Substitutions in a minibinder designed against archaeal QueD

Target, 6-carboxytetrahydropterin synthase QueD (possibly one domain of it): MRLCREFYFDSSHFLPNYKGKCETMHGHTYKLEIVVEGEIGNDGMVMDFHKIGDVVEKEVIDKIDHKILNDIIENPTAENIIVWVRGMLDGKLPLYSIKLWEGKGKWAELVCR

Starting binder, 88 residues: RRHHRFRRLTAEEKAAFRRYGRLAEEHLGMPLERFERALEEADRDPKNLIHLHVLANEVEEEIEERGLEAPELRAAQAETQRIFERIF

Computed backbone of the complex, before any changes:
């Protein structure tokens, strides 16, 4: 059984290893989707949705929301942001997948298994 | 290495963002209230300049997606871009 929580955060970034327009600082609203997987327990739940929320807010959102991502992640592409998120949540949630939207219609997804 | 600093906007800088917001409402239908709220938040806590930056980028993306020529809007966008370059 899989459970999903969605989060939004605002951050600015630039891509230091990319020539041209991507070197310019730009701000985005990101949508972050965290999917956990587990068995339904005797209480009828895999995990409390509030617990998923509390862990992701503390370990991820509080560190990157309203921040310049380059101060935290060296080359903050969507892919590298997801890898950083996985590192922050590893061992804290039974992660199935992480998905990140960088505005409308642009997303990356990592299946953690 | 650049040190990213956050400061409050000057009165002249806020006026530039309000002009941009009014033109964005006129040309794109984006509610001016979004800029006013973002400016108020940035005045309370300079970290909220990130949200103002996101909003400015959203307008820039709409200009490009629609292929708008709107020279007054583009000039206002460029002025606000220069403000961010001085701050960040």
């Amino acid at each position: 059984m899989r459970l999903c929580r969605e989060f939004y955060f605002d951050s600015s970034h630039f891509l230091p290893n990319y020539k041209g327009k991507c070197e310019t600082m730009h701000g985005h609203t990101y949508k972050l989707e965290i999917v956990v997987e587990g068995e339904i327990g005797n209480d009828g739940m895999v995990m409390d949705f509030h617990k998923i929320g509390d862990v992701v807010e503390k370990e991820v959102i509080d560190k990157i929301d309203h921040k310049i991502l380059n101060d935290i992640i060296e080359n903050p592409t969507a892919e590298n942001i997801i890898v950083w998120v996985r590192g922050m949540l590893d061992g804290k949630l039974p992660l199935y997948s992480i998905k990140l939207w960088e505005g409308k219609g642009k997303w990356a997804e990592l299946v953690c298994r | 290495r650049r040190h990213h600093r956050f400061r409050r906007l000057t009165a002249e800088e806020k006026a530039a963002f309000r002009r941009y917001g009014r033109l964005a409402e006129e040309h794109l239908g984006m509610p001016l209230e979004r800029f006013e709220r973002a400016l108020e938040e940035a005045d309370r806590d300079p970290k909220n300049l990130i949200h103002l930056h996101v909003l400015a980028n959203e307008v820039e993306e709409e200009i490009e997606e629609r292929g708008l020529e709107a020279p007054e809007l583009r000039a206002a966008q460029a002025e606000t871009q220069r403000i961010f370059e001085r701050i960040f």

The target site comprises strand residues Asp10 to Ser12, His26 to Thr29 and Lys106, loop residues Thr24, Met25 and His66 to Ile68, and helical residues Asn70 and Asp71. The binder's third helix lies across the strands and loops, while His4, Phe6 and Phe88, in its terminal loops, gather around target Ile68. All structures and outcomes here are computed, and none has been measured. Each candidate is built from the best design so far, called the reference, and compared with it.

Changing binder valine 54 to tyrosine gives far lower predicted affinity. Val54, in the third helix, rests against target Asp10, Gly27 and His28, whereas the tyrosine candidate cannot be placed with confidence. The ring is probably too large for a position so close to the strands.

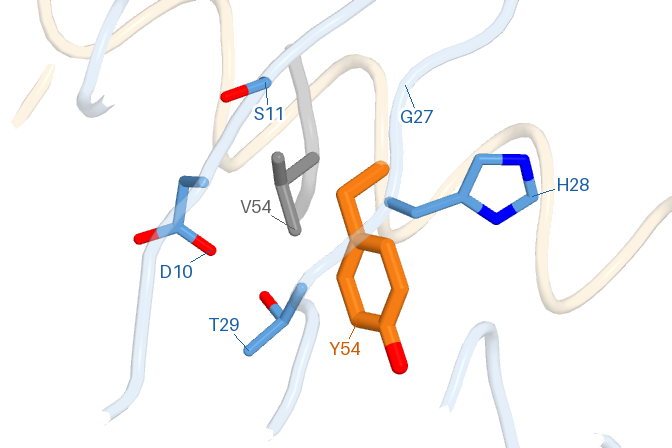
Valine 54 to tyrosine near target Asp10, Gly27 and His28, with the old side chain gray, the new one orange and target residues blue. Each close-up shows one of several predicted models, with close polar atoms joined by dashes; the description keeps to bonds found in a majority of the models.

With isoleucine 50 to proline and glutamate 60 to aspartate, the binder comes out far behind in the prediction. In the reference, Ile50 packs against target Asp10, Ser11, His66 and Lys67, and Glu60 grazes target His26. No reliable binding mode remains. Proline may distort the third helix and remove packing, though the substitutions are not tested separately.

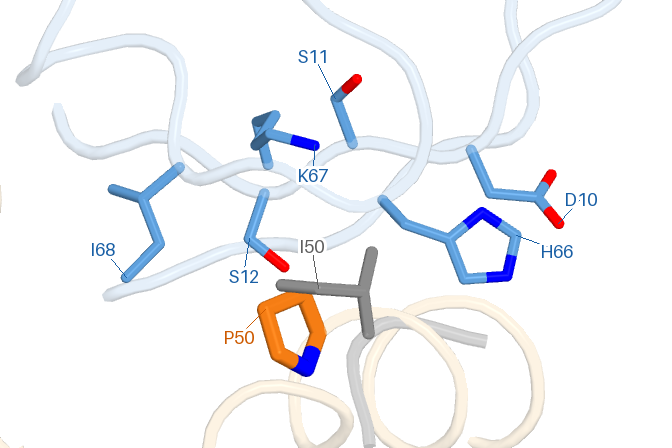
Isoleucine 50 to proline beside target Asp10, Ser11, His66 and Lys67.

A candidate combining asparagine 48 to isoleucine, valine 54 to alanine and asparagine 57 to leucine is predicted to bind far worse. Its placement is uncertain. The new side chains cannot reproduce the hydrogen bonds from Asn48 to target His66 or from Asn57 to the target Gly27 backbone, and alanine offers less packing surface. Any of these could contribute.

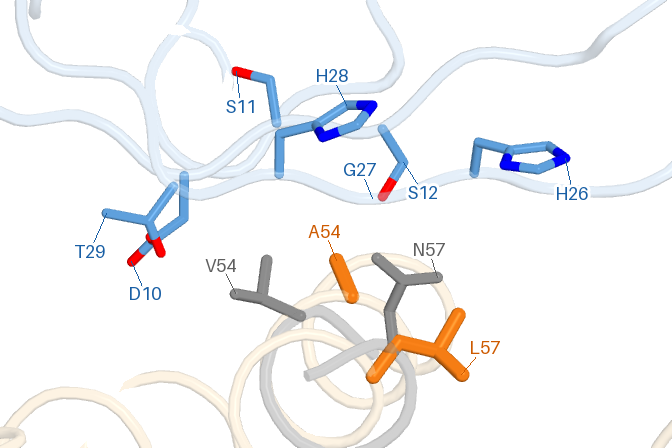
Valine 54 to alanine and asparagine 57 to leucine, facing target Asp10, His26, Gly27 and His28.

Valine 54 to isoleucine leaves predicted affinity about level. Isoleucine keeps the contacts with target Asp10, Gly27 and His28, and binder His51 gains hydrogen bonds to target Asp10 and His66. One extra carbon seems to fit without net benefit, so valine stays.

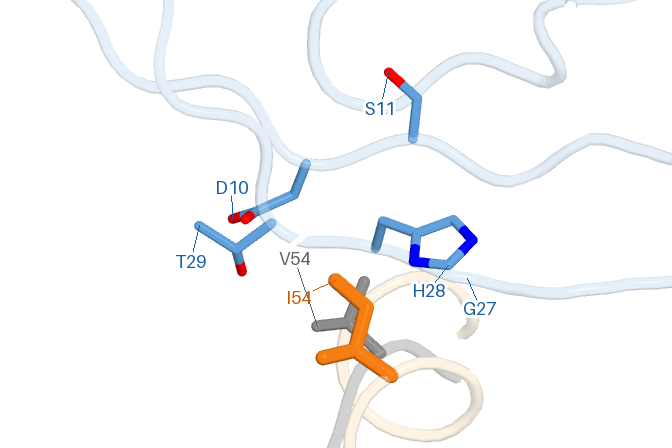
Valine 54 to isoleucine beside target Asp10, Gly27 and His28.

Pairing lysine 47 to glutamine with isoleucine 50 to glutamate makes the modelled interaction far weaker. Lys47 originally lies near the like charge of target Lys67, and Ile50 against target Asp10. The candidate has no dependable docked structure, plausibly because glutamate replaces nonpolar packing with a negative charge beside that aspartate.

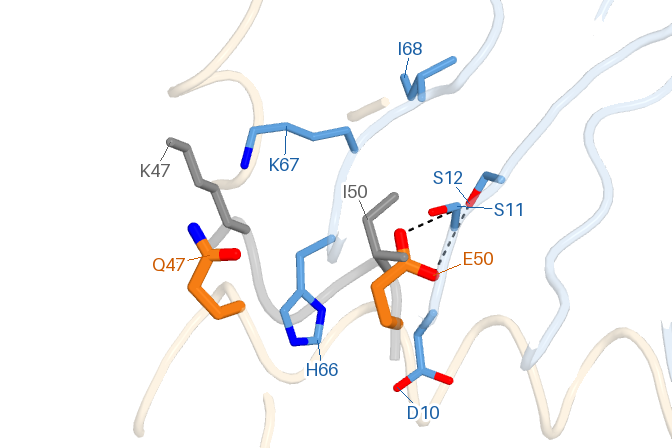
Isoleucine 50 to glutamate and lysine 47 to glutamine near target Asp10, His66 and Lys67.

On its own, lysine 47 to glutamine is predicted to bind about as well as the reference and is not retained. It removes the like-charge pairing with target Lys67 and hydrogen bonds to the target His66 backbone, while binder Glu64 gains a salt bridge to target Lys21. This tolerance points to Glu50 as the previous candidate's main liability.

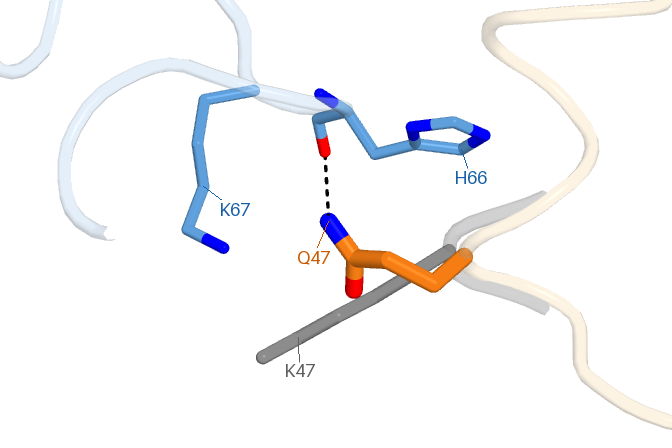
Lysine 47 to glutamine beside target His66 and Lys67.

After histidine 4 to tryptophan, histidine 51 to tyrosine and glutamate 61 to leucine, predicted affinity falls. Trp4 keeps the histidine's contacts and also reaches target Phe14, and Tyr51 rests on target Asp10, which His51 only skimmed. Leu61 loses a marginal contact with target His28, and binder Asn57 no longer packs against target His26. These mixed changes do not identify a cause.

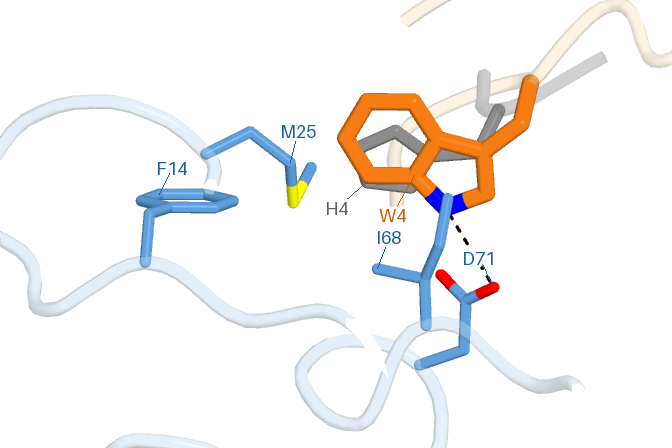
Histidine 4 to tryptophan among target Phe14, Met25, Ile68 and Asp71.

Glutamine 81 to serine, in the fourth helix, makes little difference to predicted binding. A glancing contact with target Thr24 disappears, and binder His53 gains packing against target Gly27. The starting design remains the reference.

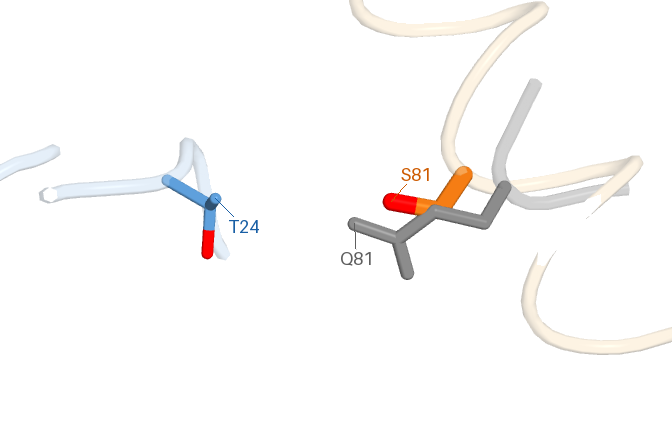
Glutamine 81 to serine near target Thr24.

With glutamate 41 to alanine and histidine 51 to asparagine, predicted affinity rises, and both substitutions enter the reference. Position 41, in the second helix, has no stable target contact in either form. Where His51 only brushed target Asp10 and His66, Asn51 hydrogen bonds to both and packs against His66. Binder Asn57 gains a hydrogen bond to target His28, while binder Asn48 loses its bond to target His66. The compact amide may fit this spot well, but its effect is not isolated.

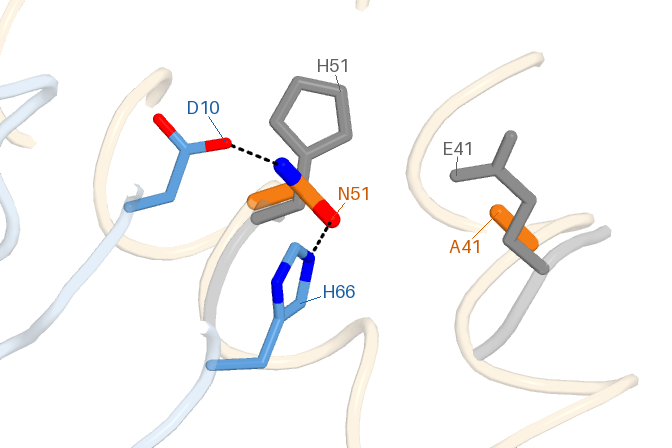
Histidine 51 to asparagine and glutamate 41 to alanine, shown with target Asp10 and His66.

Glutamate 85 to methionine strengthens the modelled interaction and is carried forward. Glu85, in the fourth helix, hardly reaches target Thr24, whereas Met85 lies against target Met25. A flexible nonpolar chain plausibly suits that hydrophobic neighbour better than a carboxylate does. The gain comes despite lost backbone hydrogen bonds between binder His4 and target Asp71, and between binder Gln81 and target Met25.

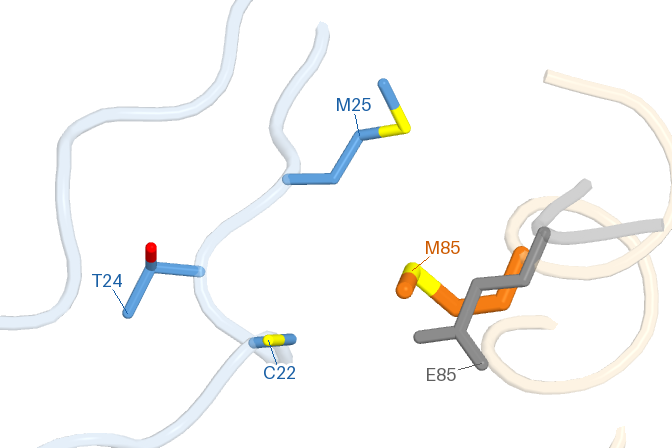
Glutamate 85 to methionine near target Cys22, Thr24 and Met25.

The combination of histidine 53 to asparagine, asparagine 57 to serine and glutamate 60 to methionine comes out ahead in the prediction and becomes the reference. Asn53 keeps the hydrogen bond to target Ser12 and trades some packing for bonds to the target backbone at Met25 and Gly27. Ser57 retains the bond to the Gly27 backbone but gives up contacts with target His26 and His28. Met60 packs against His26, to which glutamate had hydrogen bonded.

Elsewhere, binder Gln81 and Phe84 gain contacts with target Met25, and binder Glu61 loses a salt bridge to target Lys106. Smaller polar side chains may let the helix settle against the target backbone, although no single substitution can be credited.

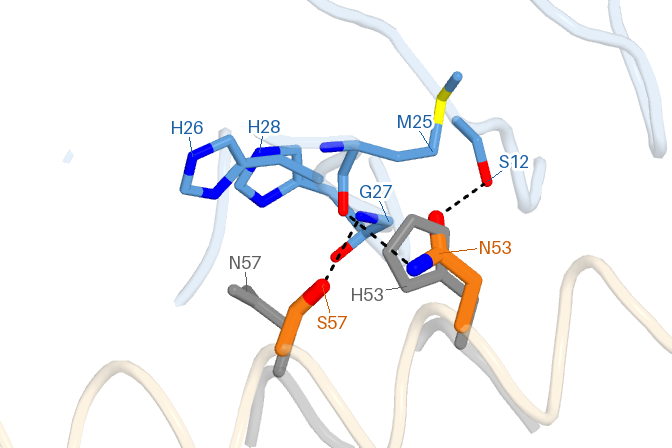
Histidine 53 to asparagine and asparagine 57 to serine, facing target Ser12 and Met25 through His28.

Histidine 4 to arginine, together with asparagine 53 to histidine and serine 57 to asparagine, lowers predicted affinity. His4 packs against target Ile68 and Asp71 and hydrogen bonds to the latter, but Arg4 scarcely meets either. His53 lacks the bond to the target Gly27 backbone, and binder Phe84 leaves target Met25, although Asn57 adds a bond to target His26. The decline could arise in the loop, the helix or both.

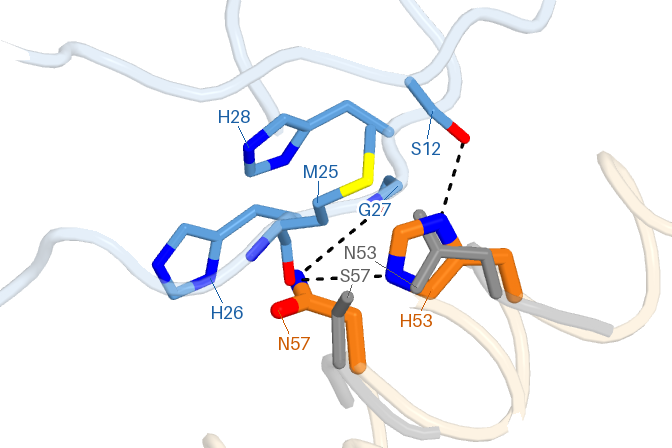
Asparagine 53 to histidine and serine 57 to asparagine, facing target Ser12 and Met25 through His28.

Isoleucine 50 to threonine sends predicted affinity sharply down. Threonine still touches target His66 but loses target Asp10 and Ser11, and binder Asn51 and Ser57 also lose packing. New contacts from binder Lys47 and Asn48 to His66 do not compensate. The smaller, more polar side chain appears to underfill this space.

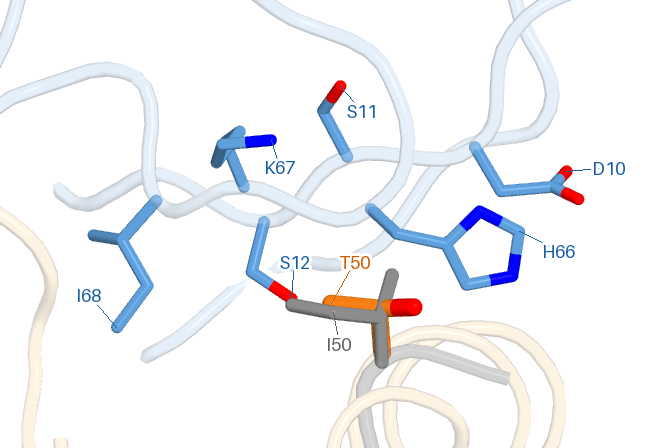
Isoleucine 50 to threonine beside target Asp10, Ser11 and His66.

For glutamate 61 to phenylalanine, the modelled interaction is essentially unchanged, and glutamate stays. The ring packs against target His26 and His28, replacing slight contacts with target His28 and Lys106. Added packing at this part of the third helix brings no evident advantage.

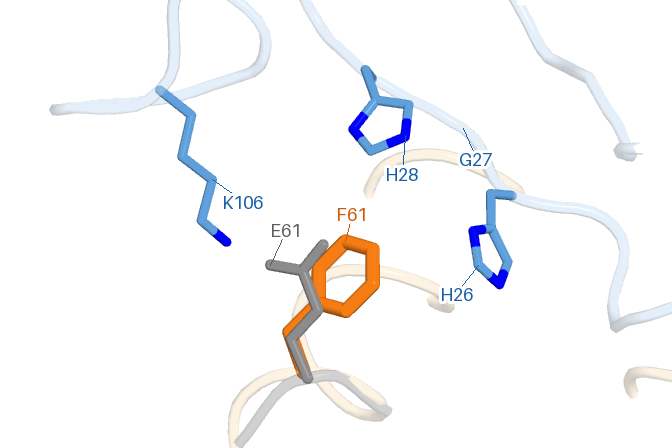
Glutamate 61 to phenylalanine near target His26, His28 and Lys106.

The candidate with isoleucine 50 to tyrosine is predicted to bind far worse. Tyrosine keeps target His66 but exchanges Asp10 and Ser11 for Ser12, Lys67 and Ile68, hydrogen bonding to the Ile68 backbone. Binder Phe6 loses its packing against Ile68, as does binder His4 against target Asp71. The ring apparently fits the isoleucine's space poorly and disturbs the neighbouring loop contacts.

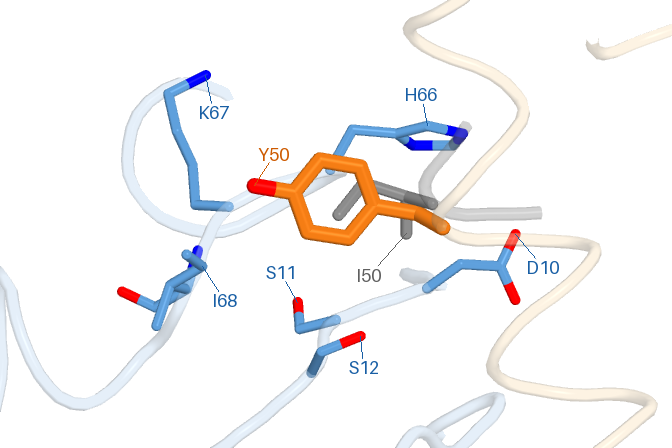
Isoleucine 50 to tyrosine among target Asp10 through Ser12 and His66 through Ile68.

Arginine 1 to alanine with serine 57 to arginine comes out behind in the prediction. Ala1 loses the hydrogen bond to the target Asn70 backbone. Arg57 keeps the bond to the target Gly27 backbone and adds contacts with target His26 and His28, but no longer packs against Gly27, and binder Phe84 parts from target Met25. Either the lost terminal bond or the added bulk could be responsible.

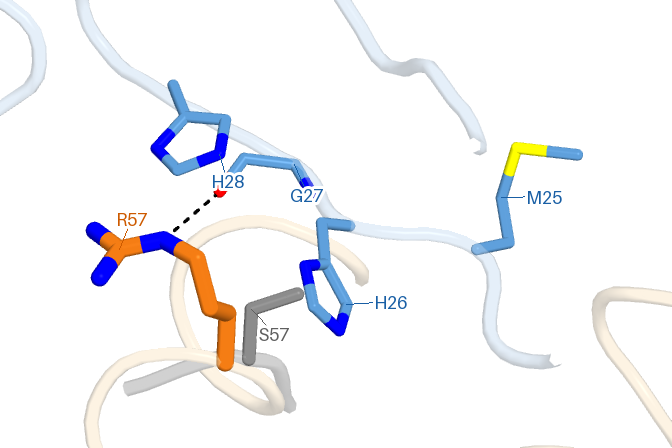
Serine 57 to arginine beside target Met25, His26, Gly27 and His28.

The best design carries Ala41, Asn51, Asn53, Ser57, Met60 and Met85, and its predicted affinity is far higher than that of the starting binder.

Final binder: RRHHRFRRLTAEEKAAFRRYGRLAEEHLGMPLERFERALEAADRDPKNLINLNVLASEVMEEIEERGLEAPELRAAQAETQRIFMRIF

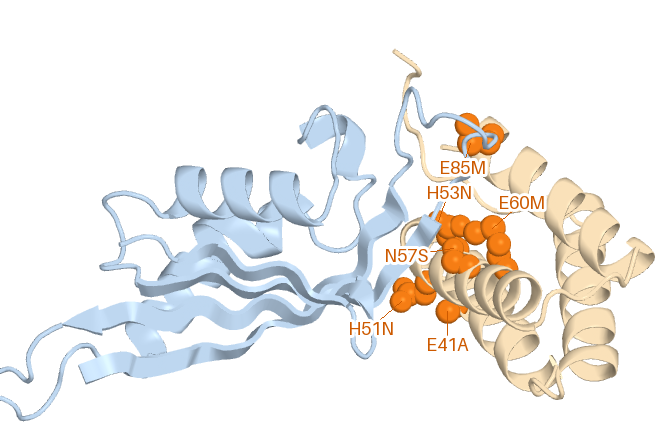
The final complex, with the target pale blue, the binder pale orange and side chains that differ from the start as orange spheres.

The predictions favor a third helix that fits closely against the target strands, with branched nonpolar residues at binder positions 50 and 54. Isoleucine suits position 50, against target Asp10, Ser11 and His66, and valine or isoleucine suits 54, over target Gly27 and His28. Around them, the favored binder residues are compact and polar: Asn51 bonds to target Asp10 and His66, Asn53 to target Ser12 and the nearby backbone, and Ser57 to the target Gly27 backbone. These three, like Met60 against target His26, are supported only in combinations.

The predictions also favor nonpolar cover for target Met25 and Ile68, supplied by binder Met85, Phe84, Phe88 and Phe6, with binder His4 holding target Asp71. They argue against tyrosine at 50 or 54, threonine at 50, and probably glutamate or proline at 50. Extra contacts alone, as at positions 47 and 61, do not raise predicted affinity.